# Reading a minibinder's interface with a DUF4143 domain-containing protein

The target, a DUF4143 domain-containing protein from the Terrabacteria group: MTEGTECDNISKTLKNDQSEITRKTVSKYIGYLENAFLFYEAKRYDLKGKKYLANNSKYYLCDTSFRYAVNGTRNMDFGRVYENIVYLELRRRGYEVYVGKLYKKEVDFVAKKREAQIYIQVSDNISDEKTFEGEYSPLLAIRDAYPKMIIARTHHETYDYKGVQVVDICRWLRE

The starting binder, 79 residues long: MSEKNEPRFFRILAAALQFAALGTPEGIKEAAEIYKELLEPPFGEQGKIYLKEVDKQFQTKPELKEALDRILKYLEENQ

Predicted structure:
């Protein structure tokens, strides 16, 4: 069937074009994936090498099991990994990112972009009431109208608690 | 894959790979749970296509490949 043969050739051509598009797209993002690992390591070293330990600097870890053991395994937990993920994504979205200090409390991130400002707490698990309170309490102490949010691995829909938006990290990454 | 979903896909993949890079059973389990979301809407079948190409291109990227292989091995063993 001549018409059927021509349809098959068109289908193969379209399939090859889609495969080429997929290959090019993945290639575009390989650098992003590599930079996430490199940036994470370089950031951690530079912060520590500046000797501002008294300034309550945070160390962001990209770990293989052997390298983490050399660089302080006590900092290797899901919360720190989530913090690193959120940090990198905030930077990719164009924010300048700072650690916020409010009296005796700490806010994981203050993200600034032109006139926008967001206060962010990051946690792995907030199902425990005391842990949840520890995350939202510093945010409620901030006396301005800028958005306040908790990003955690909740497996839940986004919701609001006392004016603080609670967002699942995978949902936030898809936004 | 749509222009909106491409950056979302790779952000989630990066998160899964970072958990897998921990090398602990708990980290690999979390990575696998995140990785499975790449197979769900809005990615679906296109997510599968992208992940096959990712695996192919990771062959020359040892650290990325190792992290991905930890996820894939876990999923294979825990079906």
């Amino acid at each position: 069937m001549t018409e059927g043969t021509e349809c098959d050739n068109i289908s193969k051509t379209l399939k090859n074009d889609q495969s080429e598009i997929t290959r090019k797209t993945v290639s575009k993002y390989i650098g992003y994936l590599e930079n996430a690992f490199l940036f994470y390591e370089a950031k951690r070293y530079d912060l520590k090498g500046k000797k501002y330990l008294a300034n309550n600097s945070k160390y962001y870890l990209c770990d293989t099991s052997f390298r983490y053991a050399v660089n302080g395994t006590r900092n290797m937990d899901f919360g720190r990994v989530y913090e690193n993920i959120v940090y990198l994504e905030l930077r990719r979205r164009g924010y300048e990112v700072y650690v916020g200090k409010l009296y005796k409390k700490e806010v994981d991130f203050v993200a600034k972009k032109r006139e926008a400002q967001i206060y962010i707490q990051v946690s792995d698990n907030i199902s425990d009431e005391k842990t949840f309170e520890g995350e939202y309490s510093p945010l409620l102490a901030i006396r301005d109208a800028y958005p306040k949010m908790i990003i955690a691995r909740t497996h839940h829909e986004t919701y609001d608690y006392k004016g603080v938006q609670v967002v699942d990290i995978c949902r936030w990454l898809r936004e | 894959m749509s222009e909106k979903n491409e950056p979302r896909f790779f952000r989630i993949l990066a998160a899964a790979l970072q958990f897998a890079a921990l090398g602990t059973p708990e980290g690999i389990k979390e990575a696998a749970e995140i990785y499975k979301e790449l197979l769900e809407p809005p990615f679906g079948e296109q997510g599968k296509i992208y992940l096959k190409e990712v695996d192919k291109q990771f062959q020359t990227k040892p650290e990325l490949k190792e992290a991905l292989d930890r996820i894939l091995k876990y999923l294979e063993e825990n079906q």

The starting binder lies mainly along the target's helical stretch from T22 to F37. Its helices 1 and 3 supply most contacts, with help from loop residue K61 and L64 in helix 4. All structures and binding effects here are predictions from modelled interfaces, never measurements. Every mutation is in the binder, and each design is built on and compared with the running best.

## Helix 1 and its surroundings

Suppose only improved binders are worth making. Does a design with E to F at position 6, P to V at 7 and F to Y at 19 qualify? It doesn't; predicted binding goes down. No reliable pose emerges for these helix 1 changes. Binder E6 normally pairs with target K28, which phenylalanine cannot do, while P7 and F19 start with little contact.

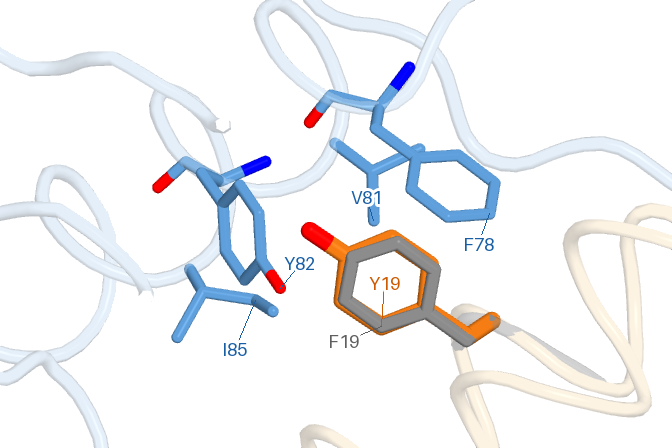
F to Y at 19, laid onto the earlier pose near target F78, V81, Y82 and I85, with old side chains gray, new ones orange and target residues blue. Only one of the repeated predictions is pictured each time, with dashes for its possible hydrogen bonds; the description keeps to bonds found in a majority of the models.

How do Q to R at position 18 and F to L at 19 affect recognition? In the model it looks essentially the same. Binder R18 hydrogen-bonds to the backbone of target A36, which Q18 only grazes, and reaches F37, V81, N84 and I85. Binder L19 newly meets target V81 and Y82. These extra contacts bring no evident advantage, and the starting design stays.

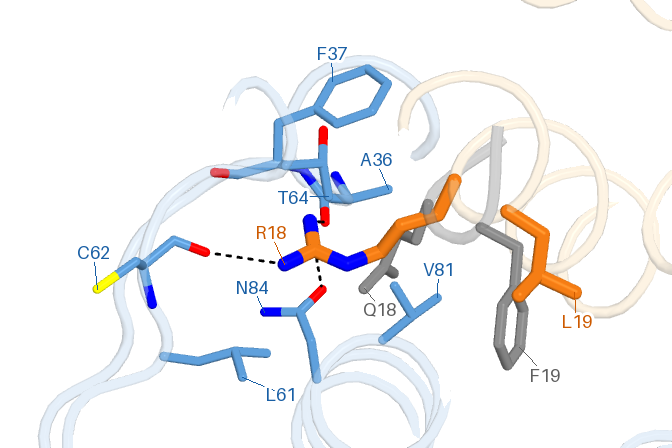
Q to R at 18 and F to L at 19, with target A36, F37, V81 and N84.

Should R to K at position 8 with F to M at 43 count as a gain of binding? No, it is predicted to be neutral. Binder K8 gains packing and a backbone hydrogen bond with target R174, while loop position 43 still has no steady partner. The salt bridge from binder E6 to target K28 disappears, perhaps offsetting the gain.

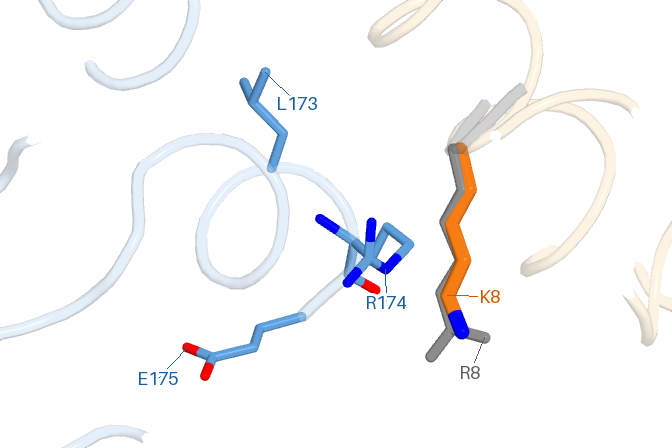
R to K at 8, with target L173, R174 and E175.

Does A to L at position 15 with E to Q at 63 make the cut? It does; predicted binding goes up. Binder A15 has no steady contact, but leucine reaches target Y82, I85, I169 and L173, plausibly filling a hydrophobic pocket. In helix 4, binder Q63 newly rests against target F37. Neither mutation is tested alone, and both carry forward in the new running best.

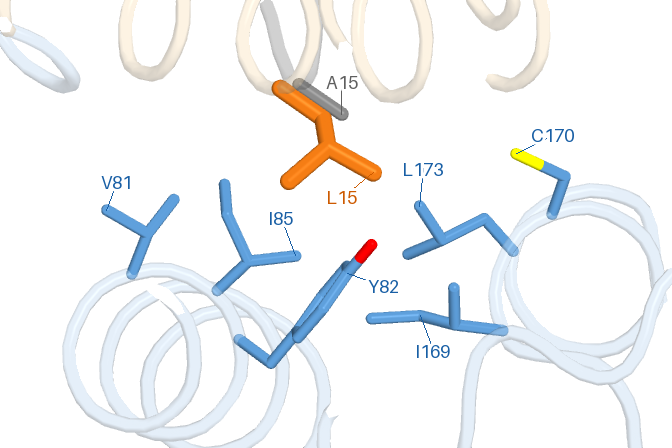
A to L at 15, with target Y82, I85, I169 and L173.

## Helix 3 and the adjoining surfaces

What happens to recognition with R to M at position 8, G to M at 27 and Q to E at 57? It is predicted to suffer badly, with no dependable pose. In the running best, binder R8 hydrogen-bonds to the backbone of target R174, and G27 in helix 2 skims target F78. Binder Q57, in helix 3, hydrogen-bonds with target R23 and S27. Methionine and glutamate side chains cannot donate hydrogen bonds, which may explain the loss.

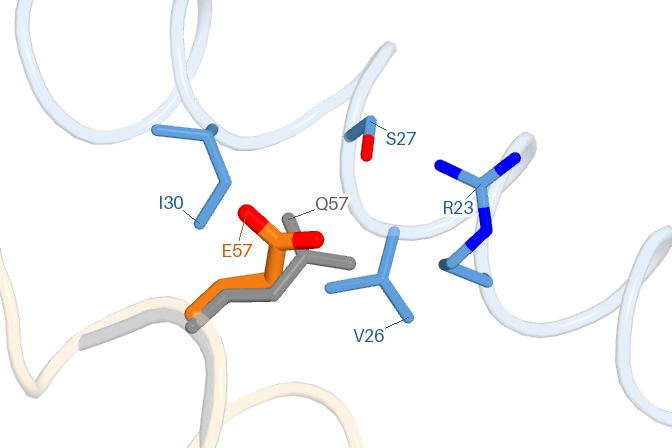
Q to E at 57, laid onto the earlier pose near target R23, V26, S27 and I30.

Is L to M at position 15 with Y to E at 50 a gain-of-binding design? No, predicted binding falls sharply, and the pose is uncertain. Methionine is more flexible than leucine and may fit the target's Y82 pocket less snugly. Glutamate also replaces the helix 3 ring that lies against target T22 and T25.

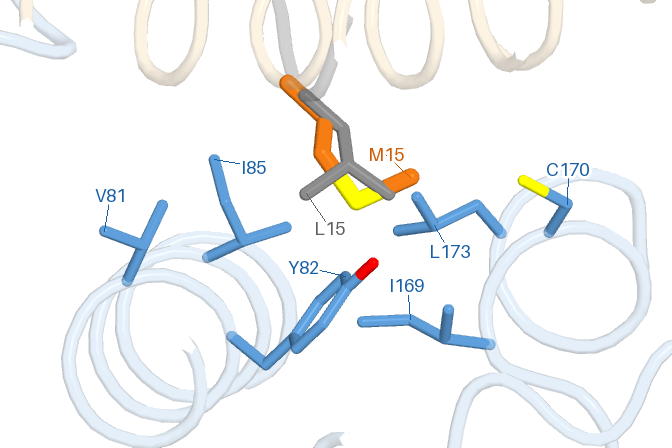
L to M at 15, with target Y82, I85, I169 and L173.

On a tight budget, is E to L at position 26 with Q to I at 57 worth making? It isn't; computed binding goes down, without a trustworthy pose. Binder E26 in helix 2 touches target F78, where leucine looks reasonable. Isoleucine, however, cannot reproduce the side-chain hydrogen bonding of binder Q57, a possible cause.

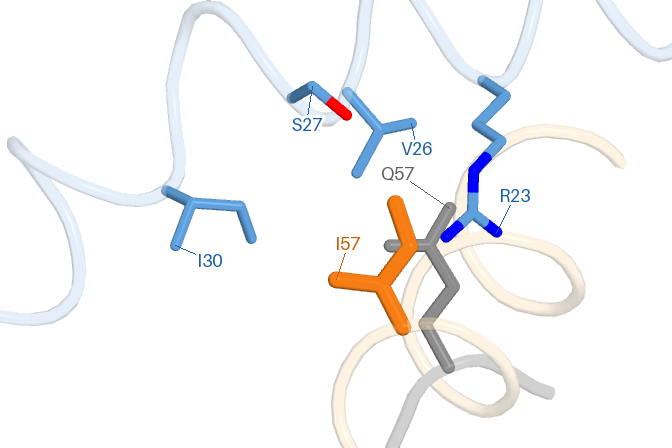
Q to I at 57, with target R23, V26, S27 and I30.

How does recognition respond to E to N at position 6, I to Y at 49 and K to R at 61? In the model it suffers. Binder N6 keeps target T25 and Y29, position 49 still only brushes target T22, and R61 keeps the salt bridge to target E34 while adding I30. Binder E26 loses target F78, but the contacts offer no clear explanation.

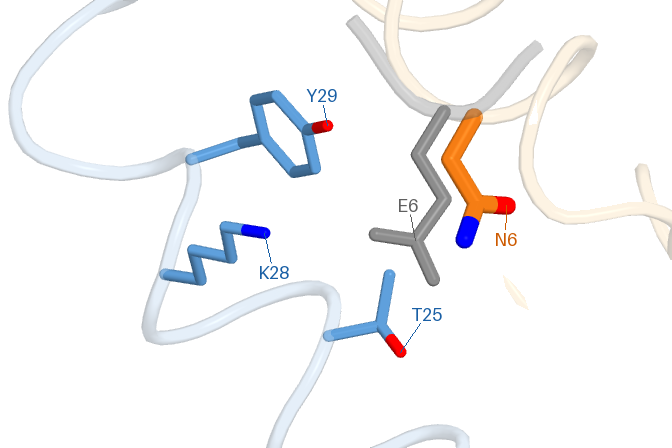
E to N at 6, with target T25, K28 and Y29.

Do F to I at position 10 and L to F at 17 gain binding? No, they are predicted to lose a great deal, and no convincing pose appears. Binder F10 spans target V26, Y29 and L33, a patch that a smaller, branched isoleucine may cover poorly. Phenylalanine at 17 could also crowd target L33 and F37, which leucine just reaches.

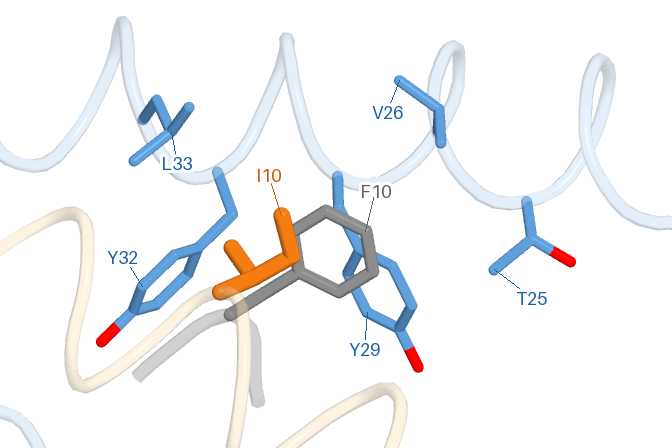
F to I at 10, with target V26, Y29 and L33.

Does a design with R to S at position 8, L to I at 13 and V to F at 54 earn a place? It doesn't; modelled binding goes down. Binder S8 loses the hydrogen bond to target R174, and I13 slips off target L33. Binder F54 adds target I30, but F10 loses target V26 and F58 loses target L33, suggesting that the larger ring disturbs its neighbours.

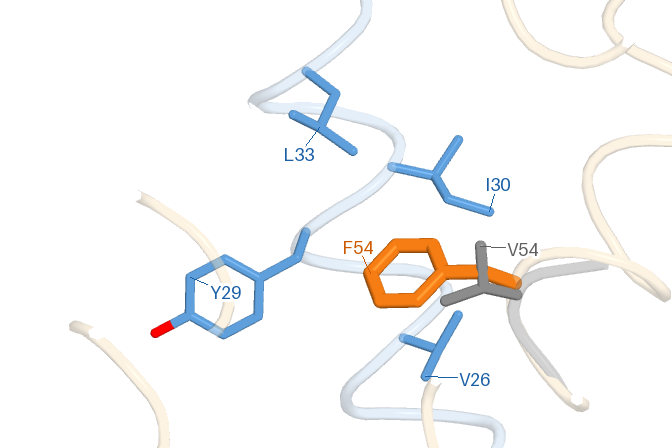
V to F at 54, with target V26, Y29, I30 and L33.

## Charged edges and nonpolar patches

What do R to E at position 11 and F to Y at 58 do to recognition? It is predicted to suffer greatly, leaving the pose in doubt. Binder R11 in helix 1 pairs with target E89 but sits near the positive R92 and R93. Glutamate would exchange that repulsion for another, with E89. Tyrosine adds a hydroxyl where binder F58 meets nonpolar target I30 and L33. Either could hurt.

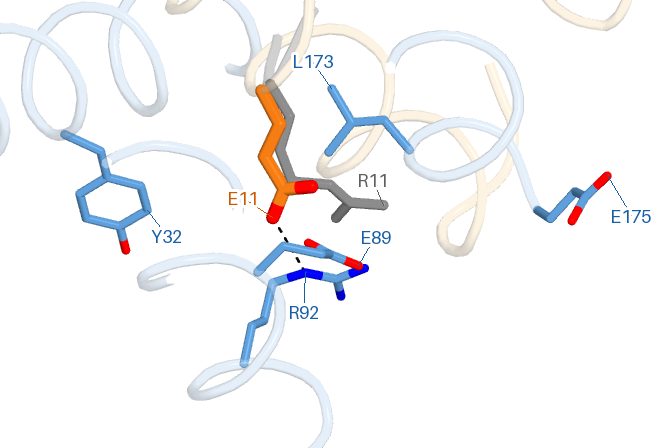
R to E at 11, with target Y32, E89, R92 and L173.

Should P to D at position 7, R to Q at 8 and K to R at 61 be considered a gain? No, the design loses predicted binding. Binder D7 adds hydrogen bonds to target Y29, while Q8 and R61 retain their predecessors' interactions. Elsewhere, binder Q18 loses target Y40 and binder I34 loses target C170, so local gains may cost packing farther away.

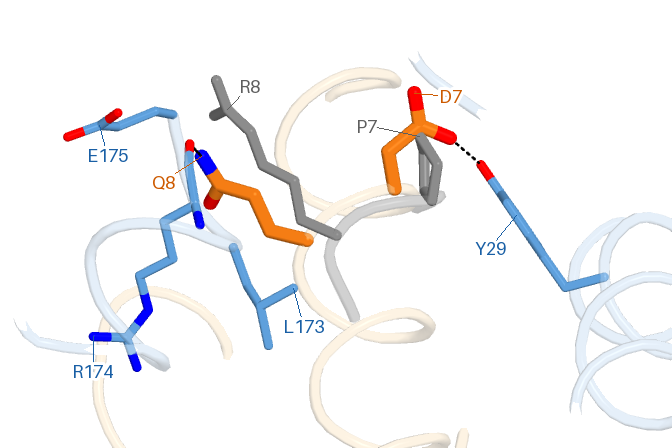
R to Q at 8 and P to D at 7, with target Y29 and R174.

If only improvements count, do R to Y at position 8, F to L at 10 and A to M at 14 qualify? They don't; predicted binding drops, and the pose is unresolved. Binder position 10 again loses its ring, and position 8 its charge. Methionine may also be too long where binder A14 sits close to target Y32, L33 and A36.

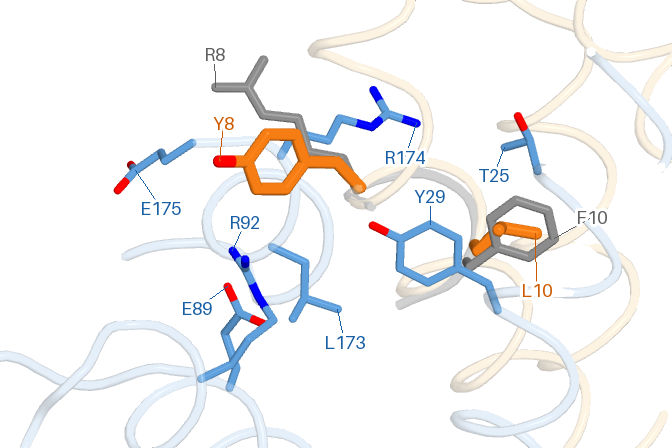
F to L at 10 and R to Y at 8, with target Y29, R92 and R174.

How is recognition affected by Y to H at position 50, E to G at 53 and L to Y at 64? In the model it suffers severely, with no reliable pose. Binder Y50 and E53 together cover target T22, R23, T25 and V26. Glycine removes part of that cover and may loosen helix 3, while tyrosine may crowd binder L64's place beside target L33 and E34.

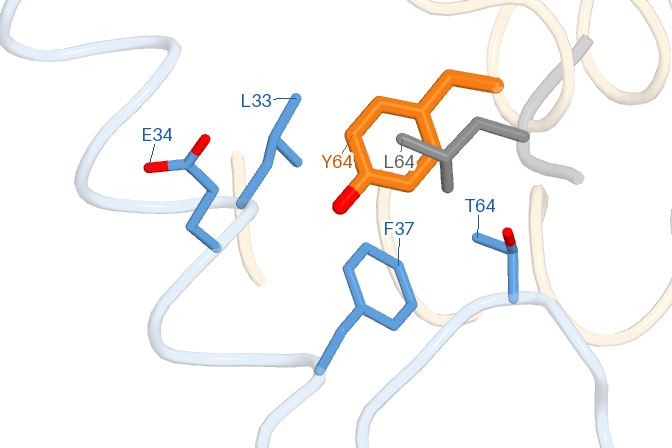
L to Y at 64, with target L33, E34 and F37.

Is there a binding gain from L to H at position 15, G to V at 23 and Y to L at 50? No, a large loss is predicted, and placement is uncertain. Polar histidine probably suits the target's hydrophobic pocket poorly. The binder also gives up its ring against target T22 and T25, and a loop glycine that lacks steady contacts but may help the chain turn.

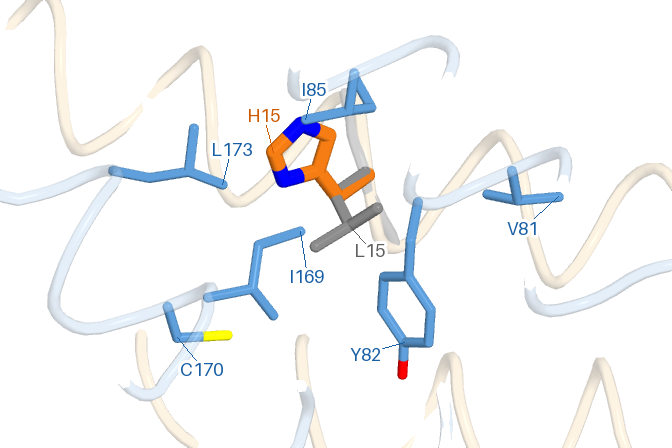
L to H at 15, laid onto the earlier pose near target Y82, I85, I169 and L173.

Would L to F at position 15 with E to K at 37 deserve a limited budget? It wouldn't; computed binding goes far down, without a credible pose. Phenylalanine may overfill the leucine's pocket. Binder E37 in helix 2 forms salt bridges with target R153 and R174, both of which lysine would be expected to repel.

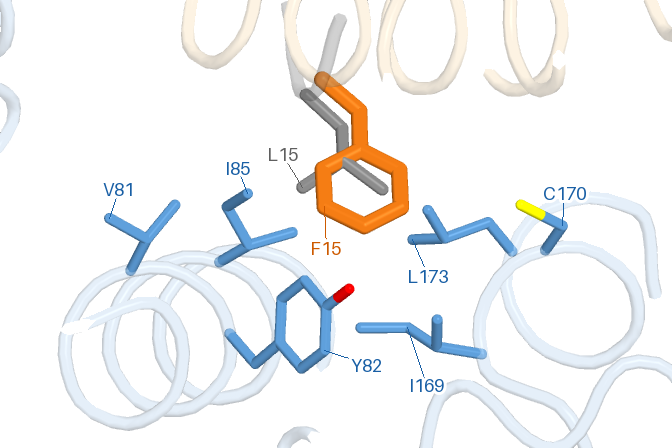
L to F at 15, with target Y82, I85, I169 and L173.

How does recognition change with R to A at position 11, Q to R at 18 and F to L at 19? It is predicted to improve greatly. Binder A11 gives up the salt bridge to target E89, escapes R92 and R93, and nestles against Y32 and L173. Binder R18 keeps the backbone hydrogen bond to target A36 and adds F37, while L19 retains target F78, V81 and Y82.

The mutations at 18 and 19 are neutral together in the starting design, which hints that A11 matters. The background now differs, however, so credit stays shared. All three carry forward in the new running best.

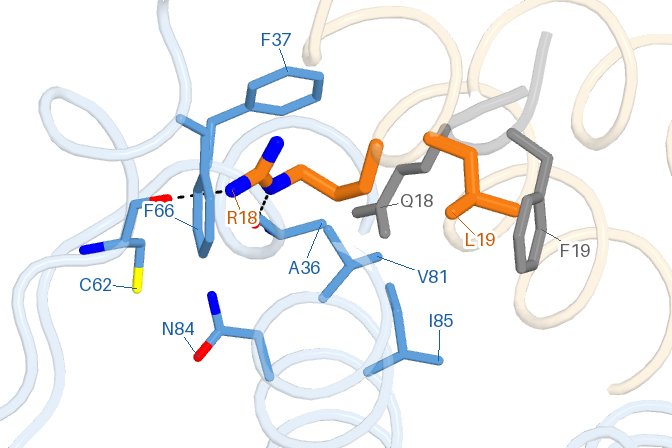
Q to R at 18 and F to L at 19, with target A36, F37, V81 and I85.

Should F to E at position 10, Q to N at 57 and K to R at 61 count as gaining binding? No, predicted binding falls steeply, and no firm pose emerges. Glutamate puts charge against target V26, Y29 and L33, and the shorter asparagine may not reach target R23 and S27. Arginine could still pair with target E34, as it does in earlier designs.

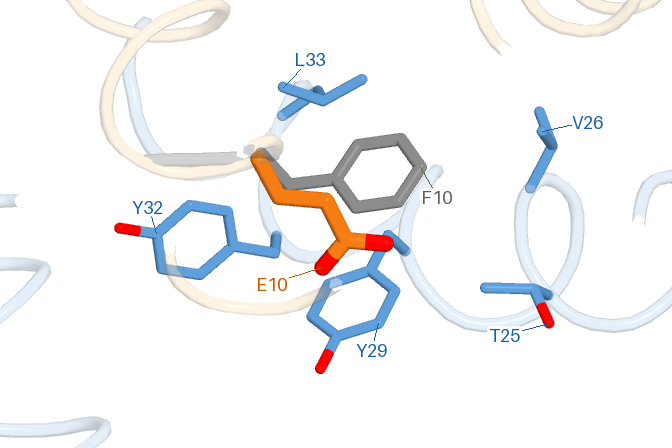
F to E at 10, laid onto the earlier pose near target V26, Y29 and L33.

## The interface as a whole

The overall best design carries R to A at position 11, A to L at 15, Q to R at 18, F to L at 19 and E to Q at 63. Its modelled interface is confident, and its predicted binding is far better than the starting design's.

Its sequence: MSEKNEPRFFAILALALRLAALGTPEGIKEAAEIYKELLEPPFGEQGKIYLKEVDKQFQTKPQLKEALDRILKYLEENQ

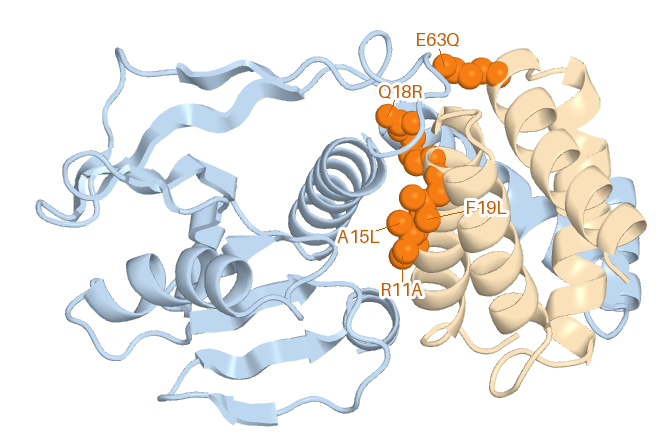
The final complex, with the target pale blue, the binder pale orange and side chains that differ from the start as orange spheres.

The predictions favor a binder that covers two largely nonpolar target surfaces. One, spanning V26, Y29, I30 and L33, takes phenylalanines at binder positions 10 and 58, with Y50 alongside on target T22 and T25. The other, spanning F78, V81, Y82, I85, I169 and L173, takes leucines at binder positions 15 and 19. A small residue at 11 and a long arginine at 18 accompany the best result.

Around these surfaces, the models favor glutamine at binder position 57 for target R23 and S27, an acid at binder position 37 for target R153 and R174, and a positive residue at binder position 61 for target E34.

Because mutations always come in groups, individual preferences remain inferences. Still, the predictions argue against replacing binder F10, L15, Y50 or Q57, adding bulk at 14 or 54, or placing like charges together.